# A Minibinder on a Helical Face of a DUF503 Protein

The surface covered by the binder belongs to a DUF503 domain-containing protein from a Marinimicrobia bacterium. It consists of helices and adjoining loops, where isoleucine, proline and aromatic side chains lie among charged ones, many of them lysines. The binder, an 85-residue protein of three helices, meets it with the first two.

Target sequence: MAVGILHLELRLLSPRSLKEKRSILKPLKNYLQKTHGVSVAEVEHQDSWQLTGLEIALVSNDRSFLQTALSQLSRSLENKFPVMLSREQVELR

Starting binder: NEEEEESEEDHEFLSQQLEFLIRKLERILSSPGSKDEEARSSAEALREFAEALEEEYGGELSPEQREAIERLFEEFERVYEKIKQ

Backbone model:
């Protein structure tokens, strides 16, 4: 049994308020949870409307699956939401 | 007057997000060699985004923006029908 953690930092170009930031992050979090079966929380930059720091977790007994699934998430987000990847790191525990 | 200014800012943001959604869906529909599962997955993500905007800002949508959202959902149905074949 292993836990994969993806640490993401994303830039959001369009928001000009925290309300506008939430209107992008909420569906982004829902997409991650619904489509990829992960847990997600904002852990950094909660007071910024231009940045968000996310931690994304997935549990599996297949470490190769964890690496592959988590490594694909950042490109998937950039393709579907108005965000840009700033930093990405996968950690297996 | 502040209430009017906030409504105009919300309309600008909403229009930008709707334009983003429309362009992404058009890319899915026009992409040559698109895989059915990949196209379906992308359309579902875009649908979730559109639904979240409607939930958050639905009472603030102009008639034009509401019509644009309705057209987006009609296009989602067309994507799903094409994938079935």

All structures here are computed, and each effect reflects a prediction model's assessment of the interface, not a measurement. Every mutant is made from the current lead, the best design so far, and compared with it.

## The aromatic contacts and their surroundings

E48Y/F49Y is predicted to be very harmful. In the starting binder, Glu48 forms a salt bridge with target Lys34, while Phe49 rests against target Ile24, Pro27, Phe81 and Pro82. The mutant has no reliable placement on the target. A hydroxyl may be costly in that nonpolar patch, though the lost salt bridge could also matter.

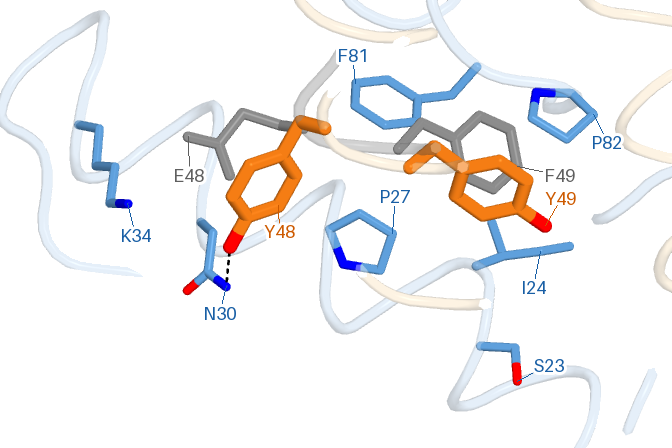
F49Y and E48Y near target Ile24, Pro27, Lys34 and Phe81, with old side chains gray, new ones orange and target residues blue. Throughout, dashed lines are the polar contacts of just the one model drawn; the text counts only contacts that most of the models share.

D10N/F13H also ranks far lower. Binder Asp10 pairs with target Lys19, and Phe13 covers target Ser14, Glu20 and Ile24. The edits remove a charge and make the ring smaller and more polar, and the predicted binding mode becomes uncertain.

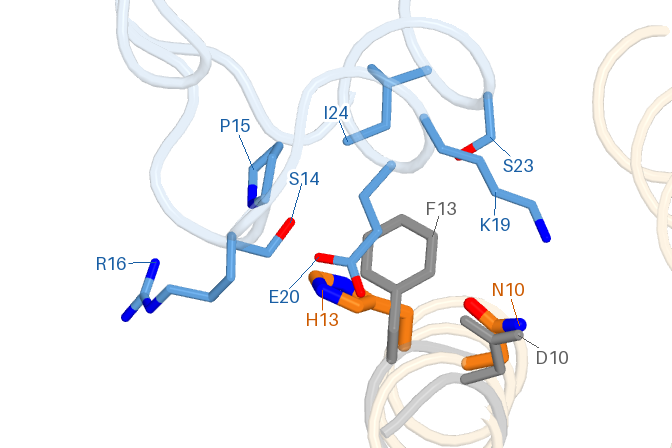
F13H and D10N, overlaid on the earlier pose, near target Ser14, Lys19, Glu20 and Ile24.

For S30A/K84M, the predicted effect is negative. Neither original residue touches the target consistently, so the contacts explain neither the decline nor the loss of a dependable pose.

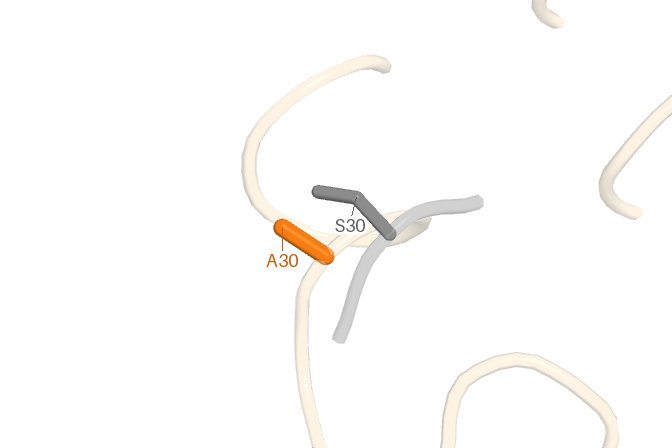
S30A, with no target residue close enough to draw.

F13Y/F20L/E55P is computed to be strongly unfavorable. Besides altering Phe13, it removes the binder ring lying on target Lys80, Phe81 and Pro82, and trades a salt bridge to target Lys26 for a helix-disrupting proline. Any of these could explain why no clear pose emerges.

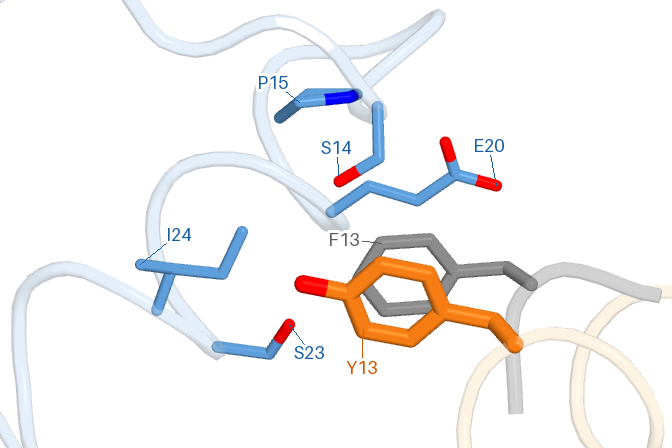
F13Y, overlaid on the earlier pose, beside target Ser14, Pro15, Glu20 and Ile24.

F13L/E60K ranks much lower. Leucine keeps binder position 13 nonpolar but lacks a flat ring, while Lys60 puts a positive charge where glutamate paired with target Lys19. Poorer packing or repulsion may underlie its uncertain placement.

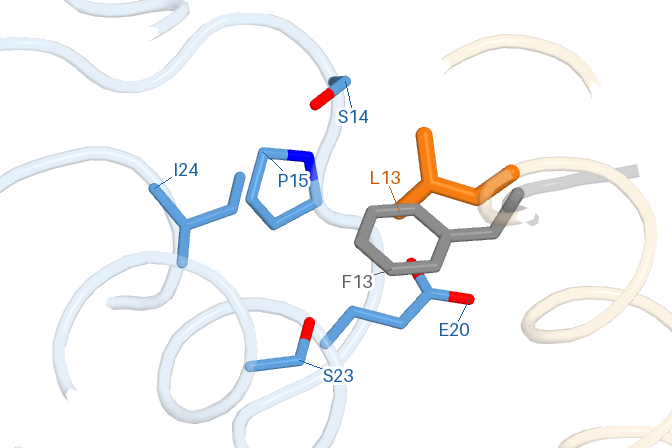
F13L, overlaid on the earlier pose, near target Ser14, Glu20 and Ile24.

F20N/A45N/L46R has a large negative predicted effect. Binder Ala45 fits against target Tyr31 and Lys80, and Leu46 grazes that lysine. Making both polar, along with Phe20, plausibly spoils the nonpolar contact, and the model cannot dock the mutant with confidence. The starting design remains the current lead.

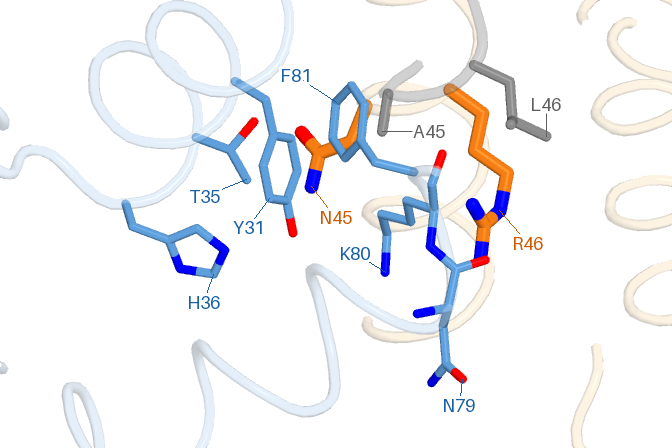
A45N and L46R, overlaid on the earlier pose, near target Tyr31, Lys80 and Phe81.

## Polar contacts and the flanks of the site

Q17N/K24Q is predicted to be helpful and becomes the current lead. The shorter Asn17 keeps the hydrogen bond to target Ser14. Gln24 only brushes target Asn79, whose backbone Lys24 had hydrogen-bonded, and binder Leu46 now settles against target Lys80. Shedding positive charge near that lysine may help, but the edits are not separated.

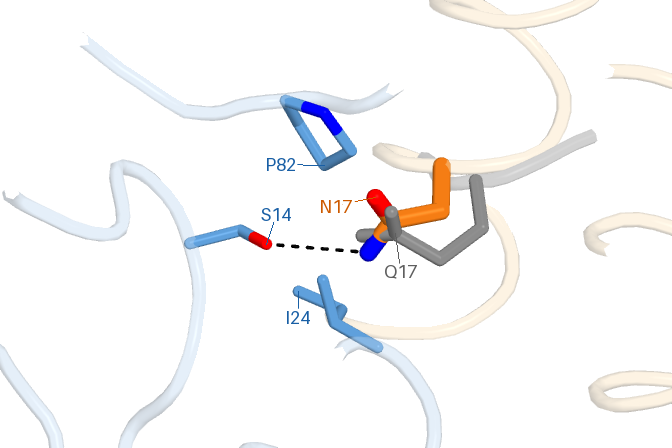
Q17N near target Ser14, Ile24 and Pro82.

L53Q/Y57W is computed to be highly unfavorable. Binder Leu53 makes only slight contact with target Ser23, and Tyr57 leans on target Lys19. No trustworthy pose remains, perhaps because glutamine weakens the binder's own packing or tryptophan is too bulky.

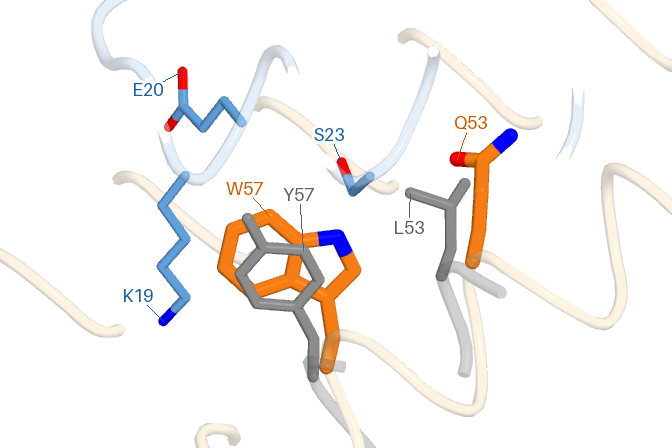
L53Q and Y57W, overlaid on the earlier pose, near target Lys19, Glu20 and Ser23.

F13I/S41G/E56F ranks far below the current lead. It removes the Phe13 ring, which by now also reaches target Pro15, puts flexible glycine in a helix, and gives up the salt bridge from binder Glu56 to target Arg22. The resulting complex is too uncertain to interpret.

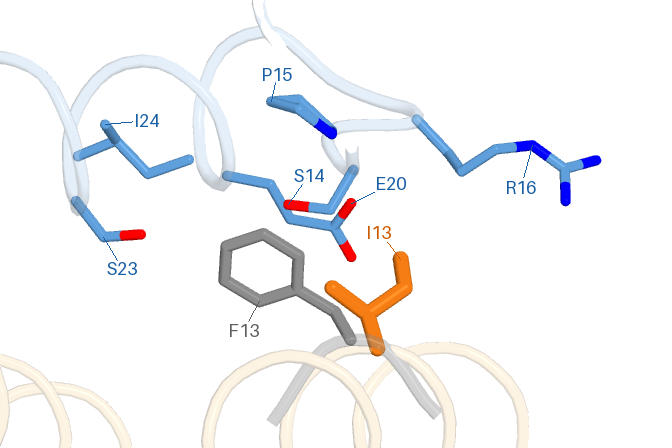
F13I, overlaid on the earlier pose, beside target Ser14, Pro15, Glu20 and Ile24.

S41L/L53S is predicted to be very harmful, and its placement is unresolved. Binder Ser41 only skims target Tyr31, Thr35 and Lys80, so little direct contact is at stake. A second setback with a polar residue at 53 hints that Leu53 supports the binder's fold.

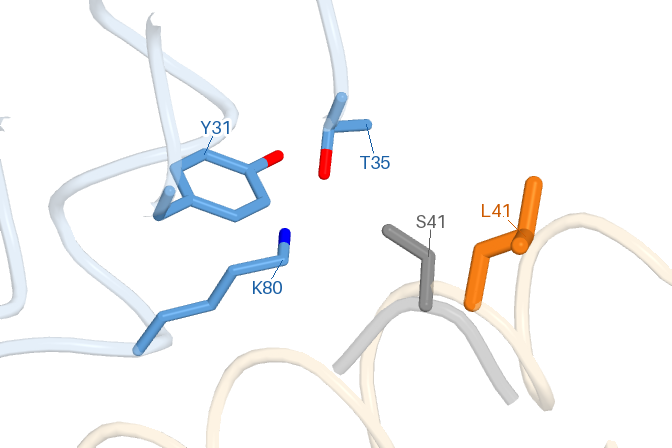
S41L, overlaid on the earlier pose, near target Tyr31, Thr35 and Lys80.

The predicted effect of F13Q/F20Y/F49D is strongly negative. All three interface phenylalanines become more polar, and aspartate brings a charge to the patch around target Ile24 and Phe81, where shedding water would probably be expensive. The model finds no convincing arrangement.

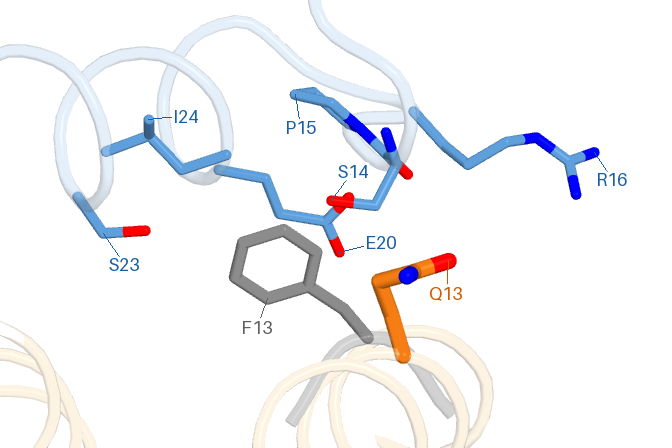
F13Q, overlaid on the earlier pose, near target Ser14, Pro15, Glu20 and Ile24.

## Around the target's Tyr31 and Lys80

Q16V/E48F is computed to be favorable, and both edits are carried forward. Binder position 16 stays in marginal contact with target Ser14. Phe48 exchanges the salt bridge for packing across target Pro27, Asn30, Tyr31 and Lys34, and binder Glu44 gains a hydrogen bond to target Thr35. The broader contact is the likely benefit, since a ring can lie along a lysine's hydrocarbon stem. In hindsight, this casts suspicion on F49Y in the earlier E48Y/F49Y mutant.

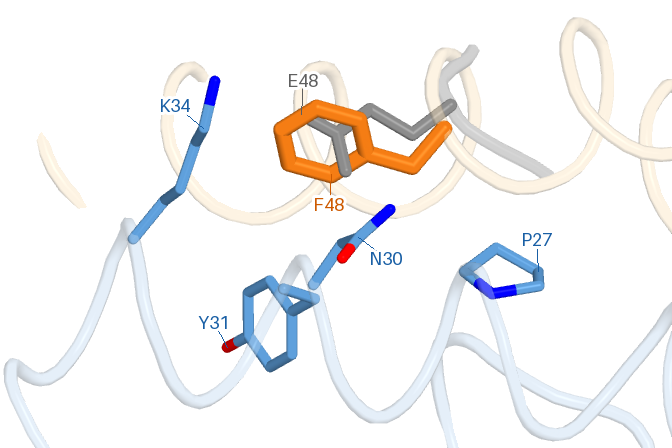
E48F against target Pro27, Asn30, Tyr31 and Lys34.

S42A/F76I ranks higher and takes over as the current lead. Binder Ser42 had hydrogen-bonded to and packed against target Lys80, which Ala42 hardly reaches. Leu46 also loses its packing there, and position 76 has no lasting target contact. These contacts do not explain the gain, although alanine may stabilize the helix.

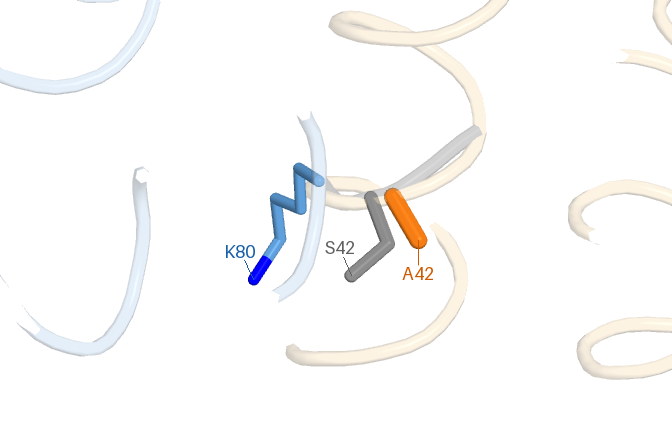
S42A beside target Lys80.

E9Q/H11F is predicted to be harmful. Neither binder position previously held a steady contact, and afterward Gln9 merely grazes target Glu20. The interface offers no clear cause.

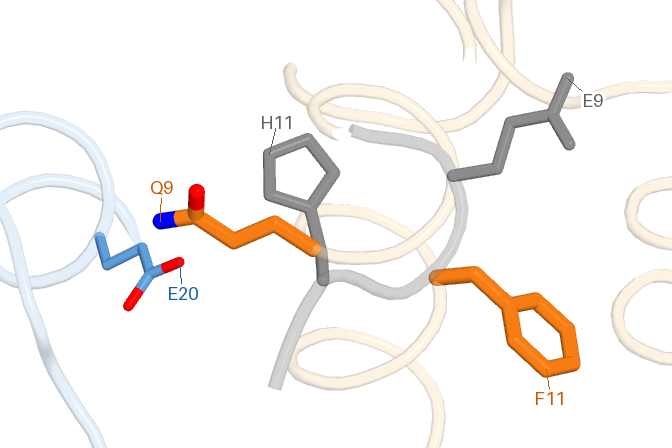
E9Q and H11F near target Glu20, with the old binder overlaid on the new pose.

F20Y/F48M ranks much lower. Binder Tyr20 retains the contacts with target Lys80, Phe81 and Pro82 and adds a hydrogen bond to the Phe81 backbone, while binder Glu60 regains its salt bridge to target Lys19. Met48, however, no longer reaches target Pro27. The lost ring contact or the cost of burying a hydroxyl may outweigh the new polar interactions.

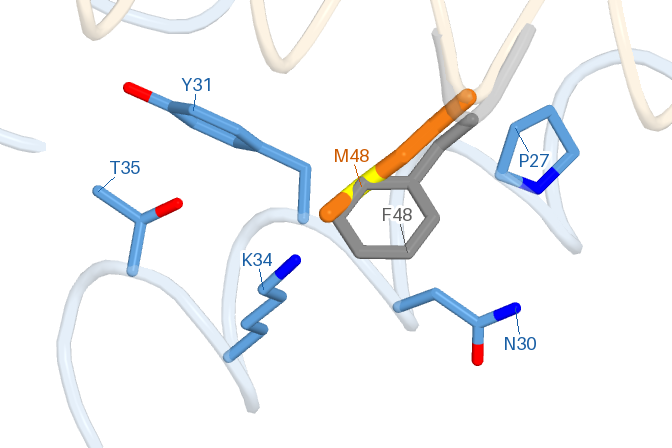
F48M near target Pro27, Asn30, Tyr31 and Lys34.

For E2P/S41E/V79I, the predicted effect is positive, making it the current lead. Only position 41 touches the target: serine's hydrogen bond to Tyr31 gives way to glutamate packing on Thr35. An acid may suit this lysine-rich neighborhood, but no salt bridge appears, and the distant edits could contribute.

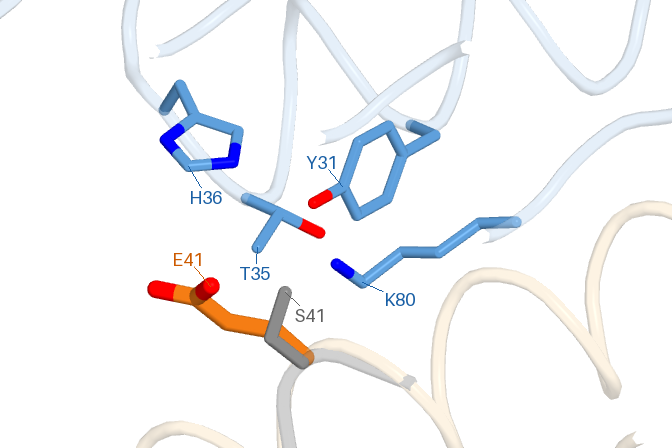
S41E among target Tyr31, Thr35, His36 and Lys80.

## The edge at the target's Lys19 and Glu20

Y57F/R78S is predicted to be harmless but no better, so it is not kept. Binder Phe57 preserves the packing on target Lys19 and extends it to Glu20, while position 78 stays out of contact. The tyrosine hydroxyl appears dispensable at this stage.

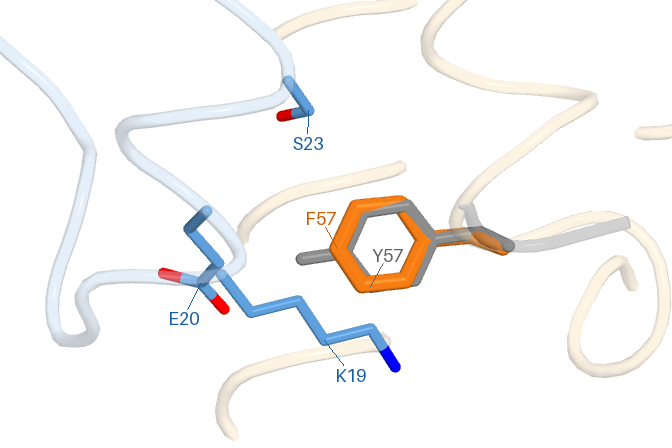
Y57F beside target Lys19, Glu20 and Ser23.

D10L/E19R is computed to be favorable and is retained. Binder Asp10, no longer paired with target Lys19, sits near the like charge of target Glu20; Leu10 touches that residue lightly. Binder position 19 makes no steady contact. Binder Tyr57 gains a hydrogen bond to the Glu20 backbone, and Glu9 packs on target Arg16. Relief of repulsion is plausible but uncertain, because Glu9 now approaches Glu20 itself. The earlier D10N removed this charge too, but came with F13H while Asp10 still had its salt bridge.

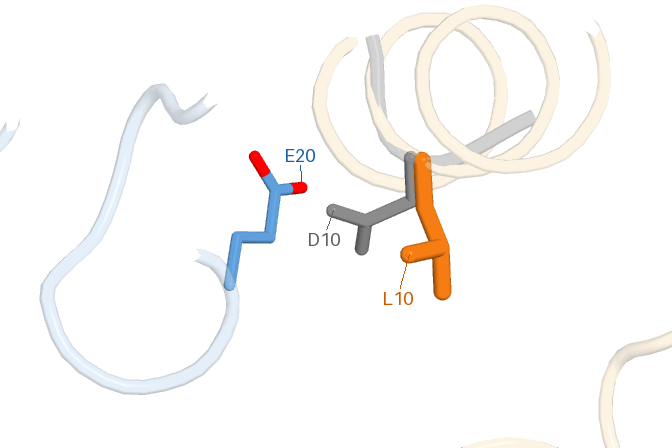
D10L beside target Glu20.

## The interface as a whole

The best design overall combines Q17N/K24Q, Q16V/E48F, S42A/F76I, E2P/S41E/V79I and D10L/E19R. It ranks far higher than the starting binder, and its interface is predicted with confidence.

Final binder: NPEEEESEELHEFLSVNLRFLIRQLERILSSPGSKDEEAREAAEALRFFAEALEEEYGGELSPEQREAIERLFEEIERIYEKIKQ

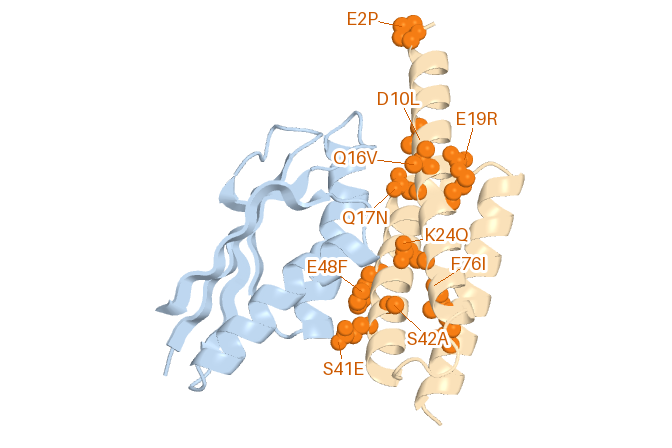
The final complex, with the target pale blue, the binder pale orange and side chains that differ from the start as orange spheres.

The predictions favor a center built from binder phenylalanines: Phe13 over target Ser14, Pro15, Glu20 and Ile24; Phe20 on Lys80, Phe81 and Pro82; and Phe49 between Ile24, Pro27, Phe81 and Pro82. Every mutant replacing one of them ranks far lower, though always with other edits present. Binder Phe48 extends this surface toward target Tyr31 and Lys34, while small alanines at 45 and 52 fit against target Tyr31 and Pro27, respectively.

Around that center, the favored design uses polar partners. Binder Asn17 hydrogen-bonds to target Ser14, Arg27 to the Asn79 backbone and Glu44 to Thr35. Binder Glu55 and Glu56 pair with target Lys26 and Arg22, and either tyrosine or phenylalanine at 57 can cover target Lys19.

The predictions argue against polar or nonaromatic replacements for the central rings and, more tentatively, against a polar residue at binder position 53, proline or glycine within the second helix, and an acid at position 10 once it lacks a partner. Extra hydrogen bonds and salt bridges do not by themselves raise a design's rank; broad, well-fitted nonpolar contact appears to matter more.